# Shaping a nanobody for a homeobox-leucine zipper protein

A tyrosine stands out as the only aromatic residue in the helical site considered here, among mostly polar and charged neighbours. The target is a homeobox-leucine zipper protein from malvids, possibly just one domain of it, and the binder is a nanobody. All structures and binding outcomes here come from computation, and none has been measured.

Target sequence: MDFQSQKLYSPKFNKKRLNQEQVRLLERSFIANKKLEPELKLQLANQLGVLPRQVAIWYQNKRARWKTQSLELDYNTLQVKLDNALSEKRRLEKDVKYLQEELRKAQEMMFAMNSTQRDYISSSPTTTKSSAA

Starting nanobody: EVQLVESGGGLVQPGGSLRLSCAASGRTSSIFAEGWFRQAPGQEREFVALILVRIGRTDYSDSAKGRFTISRDNAKNTVYLQMNSLKPEDTGVYFCAANLRPGLEWSYWGQGTQVTVSS

Co-folded model of the target and the binder:
Amino acid sequence: MDFQSQKLYSPKFNKKRLNQEQVRLLERSFIANKKLEPELKLQLANQLGVLPRQVAIWYQNKRARWKTQSLELDYNTLQVKLDNALSEKRRLEKDVKYLQEELRKAQEMMFAMNSTQRDYISSSPTTTKSSAA
Amino acid sequence: EVQLVESGGGLVQPGGSLRLSCAASGRTSSIFAEGWFRQAPGQEREFVALILVRIGRTDYSDSAKGRFTISRDNAKNTVYLQMNSLKPEDTGVYFCAANLRPGLEWSYWGQGTQVTVSS
Repeated sequence: MDFQSQKLYSPKFNKKRLNQEQVRLLERSFIANKKLEPELKLQLANQLGVLPRQVAIWYQNKRARWKTQSLELDYNTLQVKLDNALSEKRRLEKDVKYLQEELRKAQEMMFAMNSTQRDYISSSPTTTKSSAA
Repeated sequence: EVQLVESGGGLVQPGGSLRLSCAASGRTSSIFAEGWFRQAPGQEREFVALILVRIGRTDYSDSAKGRFTISRDNAKNTVYLQMNSLKPEDTGVYFCAANLRPGLEWSYWGQGTQVTVSS
């Protein structure tokens, strides 16, 4: 990819603003620091012999191109994290279902034991209290 | 080939609102990102807002943030720019743009629509 041709294909309305050497300096600055702090803006404007607003516009336009790539990368990273979270959720749901079934079996066993004990007691003339109430 | 046609520009008073539209036609399934740029007289074309078509993520220039909203109707292949709290500094020709791959120059441009903010 020819980085100079990307700069030179800016809309014709602004083609006399920056020469190739000025663009190279701005590109090096952008690679080092995507954020244009006020001190850096003034420093670059002075080095280039241009207005600070021209530096700001260049940075905004460069950041827009860079951001299309950055946002896609972030999206793909989040997609992987979501897939992992969904897998963990499914695993935990299986654990919950398993534990719920084990609880149900234990409750049924306790109920069957109480019913058997109650039937045995109720068939006797001397009834023994077999429940909490 | 992708064609972009802007509409919705006009004259508005400071503090007012406008909604710009950009209809895309042609090979629209190839569009990776769409955006809005503006150009005031004697100024360079300046980024305003972008949206990634497939995933809906957005970004804004500092001057647009909080006042402008980019959105897209995928069924109509149309991107919008809702501009609120307009200022005289927002005056210019607004261009819709598209690119087909992340990180590359914006390859397709509309002809622009004029927005004028004056009292």

Numbering runs sequentially along each chain and follows no antibody scheme. In the starting model, the binder's framework meets target R53, I57, Q60 and N61. Its CDR2 loop reaches from target R63 to the tyrosine, Y75, while CDR3 lies against R65, T68 and Q69. Each trial makes replacements in the running best, initially this starting design.

## Trial 1: N99G

N99G in CDR3 is predicted to be very harmful. The asparagine only grazes target T68, so lost contact explains little, and the variant has no reliable pose. Glycine may make the loop too flexible.

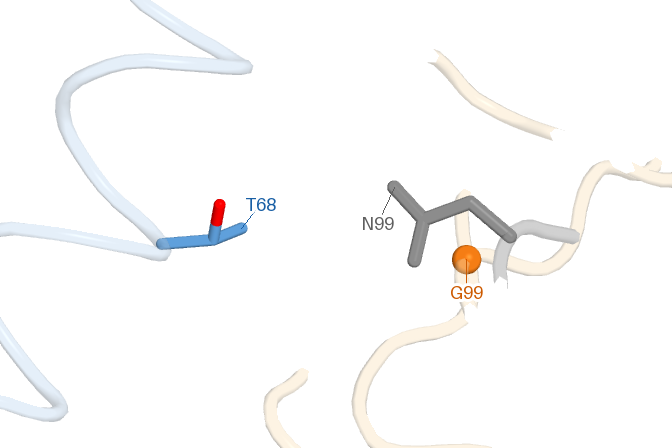
N99G near target T68, with the old side chain gray, the new one orange and target residues blue. Each close-up shows one of several predicted models, with close polar atoms joined by dashes; a bond that most other predictions lack is treated as absent in the text.

## Trial 2: L50W

With L50W in CDR2, predicted affinity falls. Leucine rests against target A64, whereas the tryptophan variant cannot be placed with confidence. Its double ring may be too large for this spot.

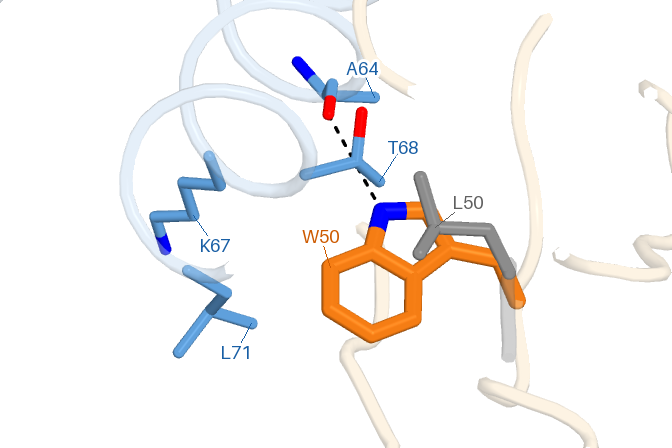
L50W with target A64, K67, T68 and L71.

## Trial 3: L52M

L52M in CDR2 underperforms badly in silico. Leucine nestles against target T68, L71 and E72. The methionine variant's pose is uncertain, but a flexible, unbranched chain may fill that space less well.

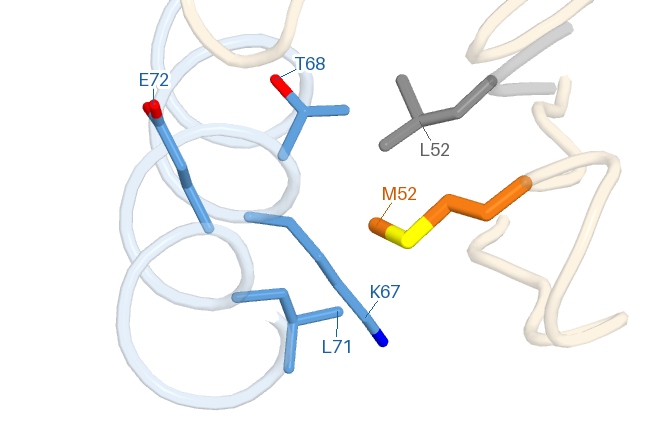
L52M with target K67, T68, L71 and E72.

## Trial 4: R54P

Computed binding goes down sharply with R54P in CDR2. Arginine forms a salt bridge with target E72, which proline cannot do. Proline may also distort the loop, though no dependable pose emerges to show it.

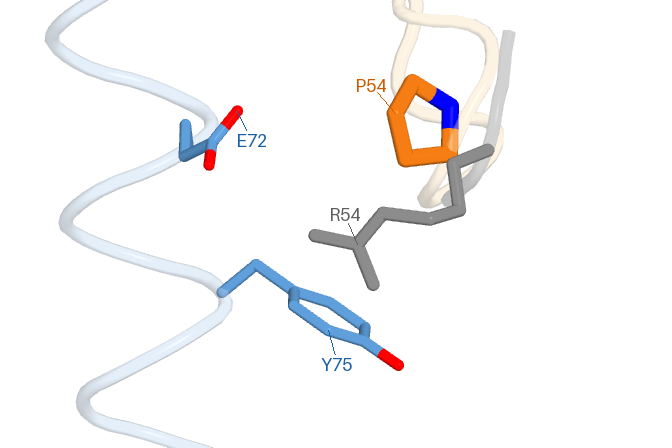
R54P, overlaid on the earlier pose, with target E72 and Y75.

## Trial 5: I55V

I55V in CDR2 gives a much poorer predicted binder. Isoleucine leans on target Y75, and valine, one carbon smaller, may fall short of it. The variant's own contacts are unresolved.

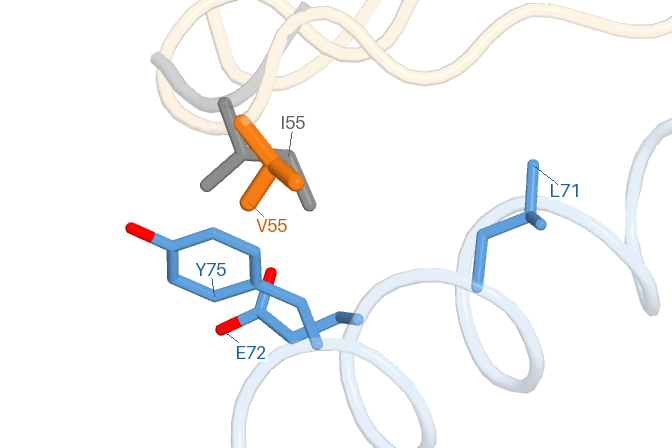
I55V, overlaid on the earlier pose, with target L71, E72 and Y75.

## Trial 6: I55Q and D59N

Together, I55Q and D59N in CDR2 are predicted to be harmful. Glutamine puts a polar group where isoleucine meets target Y75. Binder D59 lies against target K67 and forms a salt bridge with R63, using a charge that asparagine lacks. The pose is uncertain, and either replacement could be responsible.

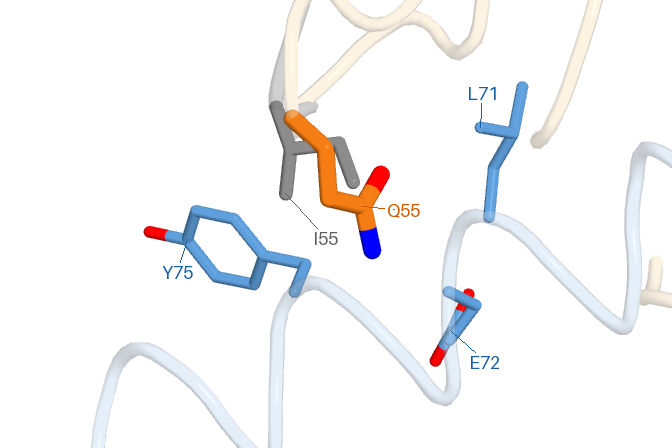
I55Q, overlaid on the earlier pose, with target L71, E72 and Y75.

## Trial 7: I55W

I55W also underperforms in silico. Tryptophan offers more hydrophobic surface than isoleucine, yet no trustworthy arrangement against target Y75 appears. Shape seems to matter here as well as hydrophobicity.

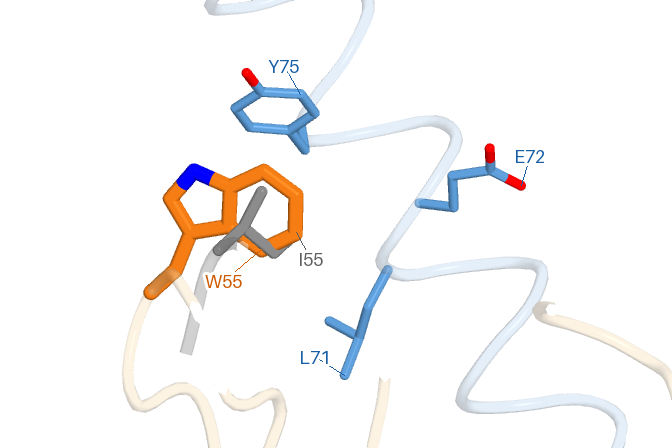
I55W with target L71, E72 and Y75.

## Trial 8: V53T

With V53T in CDR2, predicted affinity rises. Neither valine nor threonine keeps a consistent contact with the target, so contacts do not explain the gain. The similarly shaped but more polar threonine may suit the loop itself. V53T enters the running best.

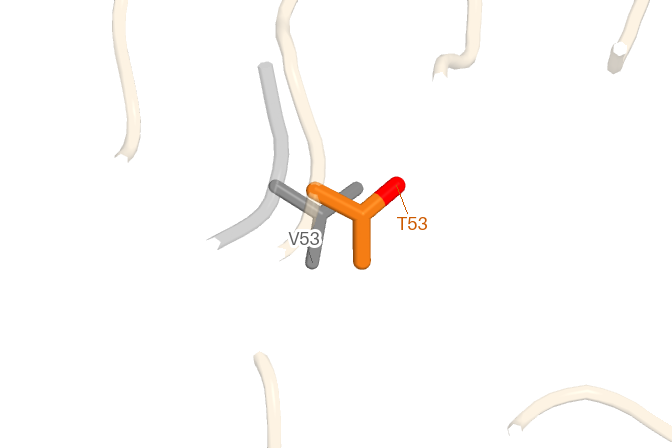
V53T, with no target residue close enough to draw.

## Trial 9: D59M

D59M sends computed binding far down. Aspartate suits the positive charges of target R63 and K67, while methionine is neutral and longer. Either difference could matter, and the variant has no reliable pose to distinguish them.

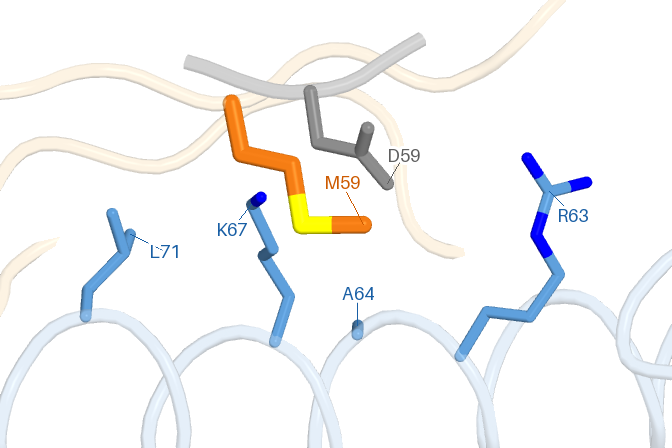
D59M with target R63, A64, K67 and L71.

## Trial 10: A33G

A33G in CDR1 is predicted to be very harmful. Alanine only brushes target T68, and the glycine variant cannot be placed reliably. As at binder position 99, a looser backbone is a possible cause.

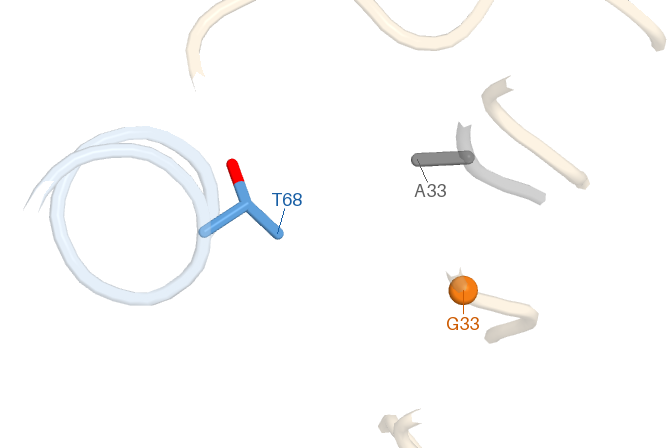
A33G near target T68.

## Trial 11: I55P

Predicted affinity falls steeply with I55P. Proline would shorten the reach toward target Y75 and constrain the CDR2 backbone, although the model leaves its position unsettled.

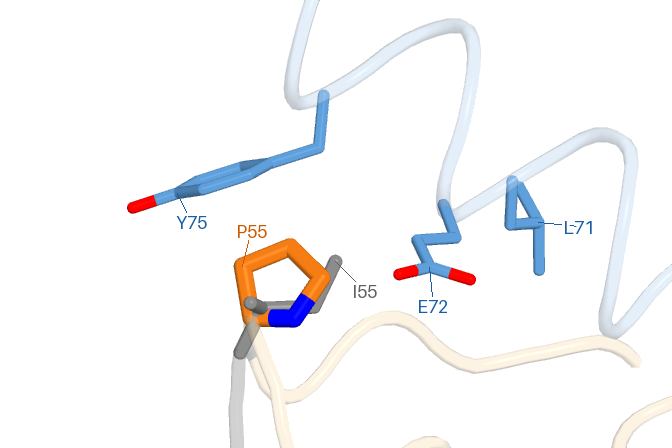
I55P, overlaid on the earlier pose, with target L71, E72 and Y75.

## Trial 12: E105D

E105D in CDR3 makes a poorer predicted binder. Glutamate lies along target R65 and forms a salt bridge with it. Aspartate keeps the charge on a shorter arm, which may be harder to position in this version of the binder; its pose is uncertain.

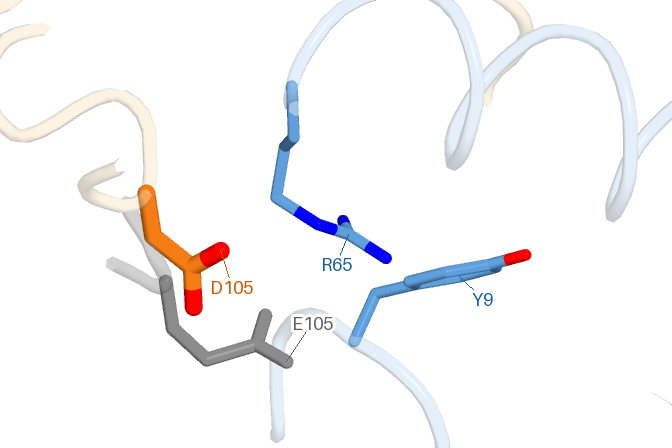
E105D with target Y9 and R65.

## Trial 13: I55Y and P102N

The pair I55Y in CDR2 and P102N in CDR3 underperforms by a wide margin in silico. It replaces both the isoleucine against target Y75 and the rigid proline against target Q69. No credible pose results, and the two effects cannot be separated.

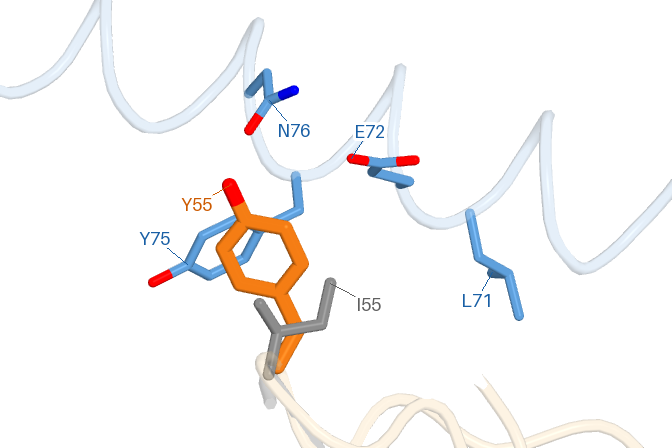
I55Y, overlaid on the earlier pose, with target L71, E72, Y75 and N76.

## Trial 14: L104A

L104A in CDR3 is predicted to be helpful. Leucine has only glancing contact with target R65, and alanine just skims R65 and T68. The clearer changes are elsewhere: binder A33 now presses against target T68, and binder G103 gains a backbone hydrogen bond to target R65. Removing bulk may let the loops settle closer. L104A joins V53T in the running best.

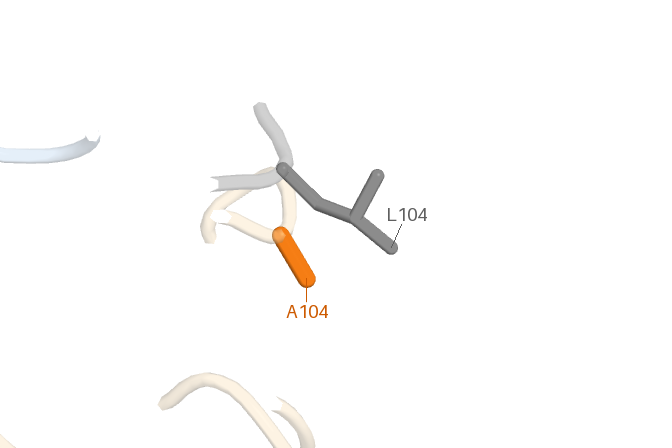
L104A, with no target residue near enough to be shown.

## Trial 15: P102D

Computed binding goes down heavily with P102D. Proline sits against target Q69 and restricts the loop, while the aspartate variant has no dependable pose. Both variants that lose this proline fare badly, which is consistent with a need for its ring.

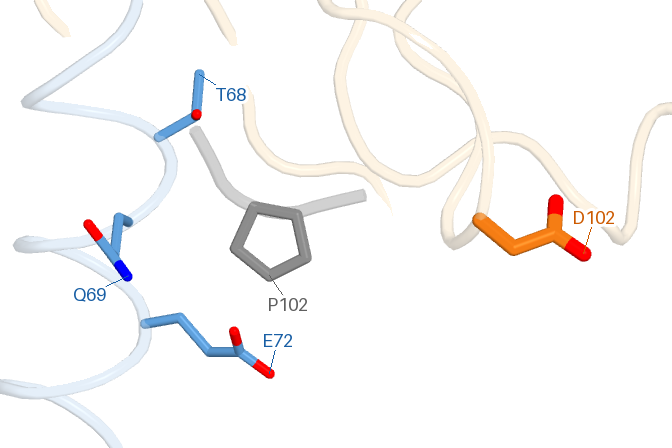
P102D, overlaid on the earlier pose, with target T68, Q69 and E72.

## Trial 16: F32K and L50F

F32K in CDR1 with L50F in CDR2 outperforms the running best in silico. Binder F32 lies against target T68 and E72, whereas lysine makes no lasting contact. At position 50, phenylalanine extends leucine's contact with target A64 to K67, T68 and L71, and binder R54 gains a hydrogen bond to target N76. The salt bridge from binder D59 to target R63 disappears, as do the contacts just gained by binder A33 and G103.

A single flat ring may cover this patch while fitting where tryptophan seems not to. Neither replacement is tested alone, however, so the credit belongs to the pair. Both are carried forward.

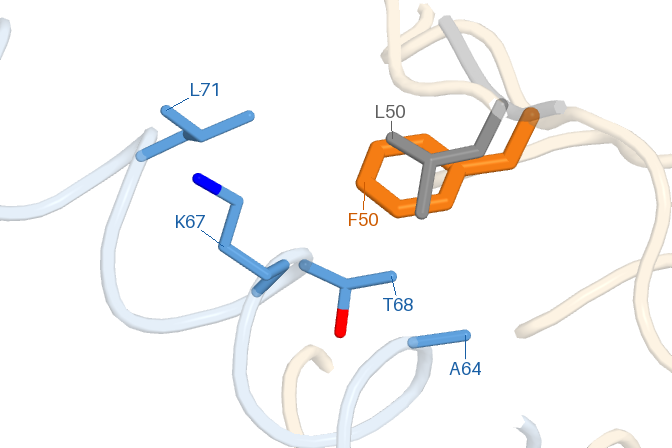
L50F with target A64, K67, T68 and L71.

## Trial 17: F50Y and W106L

Combining F50Y in CDR2 with W106L in CDR3 makes predicted affinity fall sharply. Tyrosine adds a hydroxyl to the ring that covers target A64, K67, T68 and L71, and leucine shrinks the side chain lying against target R65 and T68. A buried polar group or lost packing could be responsible, but the pose is unresolved.

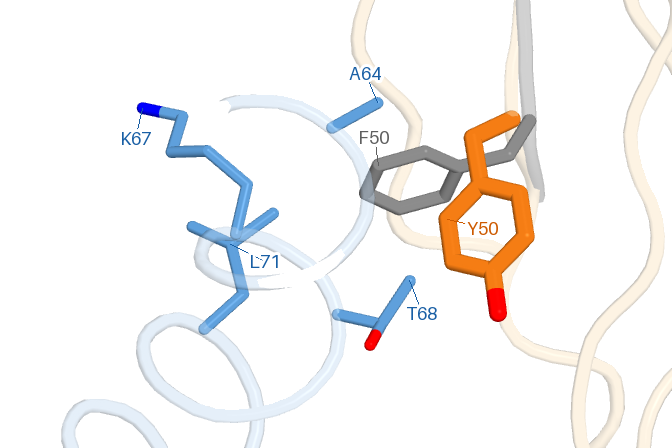
F50Y, overlaid on the earlier pose, with target A64, K67, T68 and L71.

## Trial 18: E105D

In the current running best, E105D is predicted to be harmless, with no clear gain. Aspartate keeps the salt bridge to target R65 but loses glutamate's packing against it. The contrast with trial 12 suggests that tolerance for the shorter chain depends on the surrounding residues. Glutamate stays.

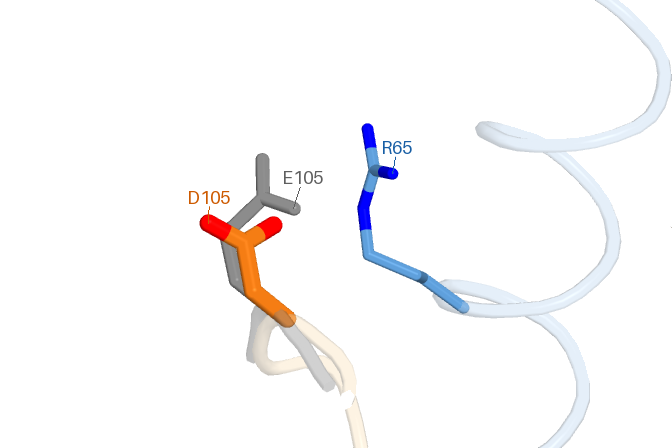
E105D with target R65.

## The resulting design

The best design overall carries F32K, L50F, V53T and L104A. It is a far better predicted binder than the start, though its modelled interface is only moderately confident.

Final nanobody: EVQLVESGGGLVQPGGSLRLSCAASGRTSSIKAEGWFRQAPGQEREFVAFILTRIGRTDYSDSAKGRFTISRDNAKNTVYLQMNSLKPEDTGVYFCAANLRPGAEWSYWGQGTQVTVSS

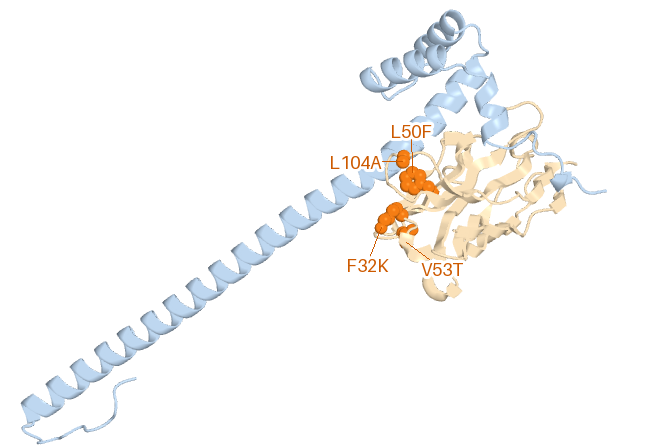
The final complex, with the target pale blue, the binder pale orange and side chains that differ from the start as orange spheres.

## What this target wants from a binder

The predictions favor closely fitted hydrophobic side chains along the target's A64 to Y75 stretch. In the binder, that means leucine at 52 against target T68 and E72, isoleucine at 55 against Y75, and phenylalanine at 50, supported only in combination with K32. Every variant that alters I55 fares worse, whether the new residue is smaller, polar or aromatic.

Around this patch, the models favor complementary charges: binder R54 for target E72, and an acid at binder 105 for target R65, with glutamate the safer choice. Binder D59 is also worth keeping, although its salt bridge is absent from the final model. In CDR3, binder P102 meets target Q69, while G103 and W106 engage T68. The framework contributes through Q43, R45, E46 and F47, which meet the target's R53 to A64 region but are never varied.

Positions with little direct contact also matter, with threonine favored at binder 53 and alanine at 104. The predictions argue against glycine at 33 or 99, proline at 54 or 55, tryptophan at 50, methionine at 52 or 59, and aspartate at 102.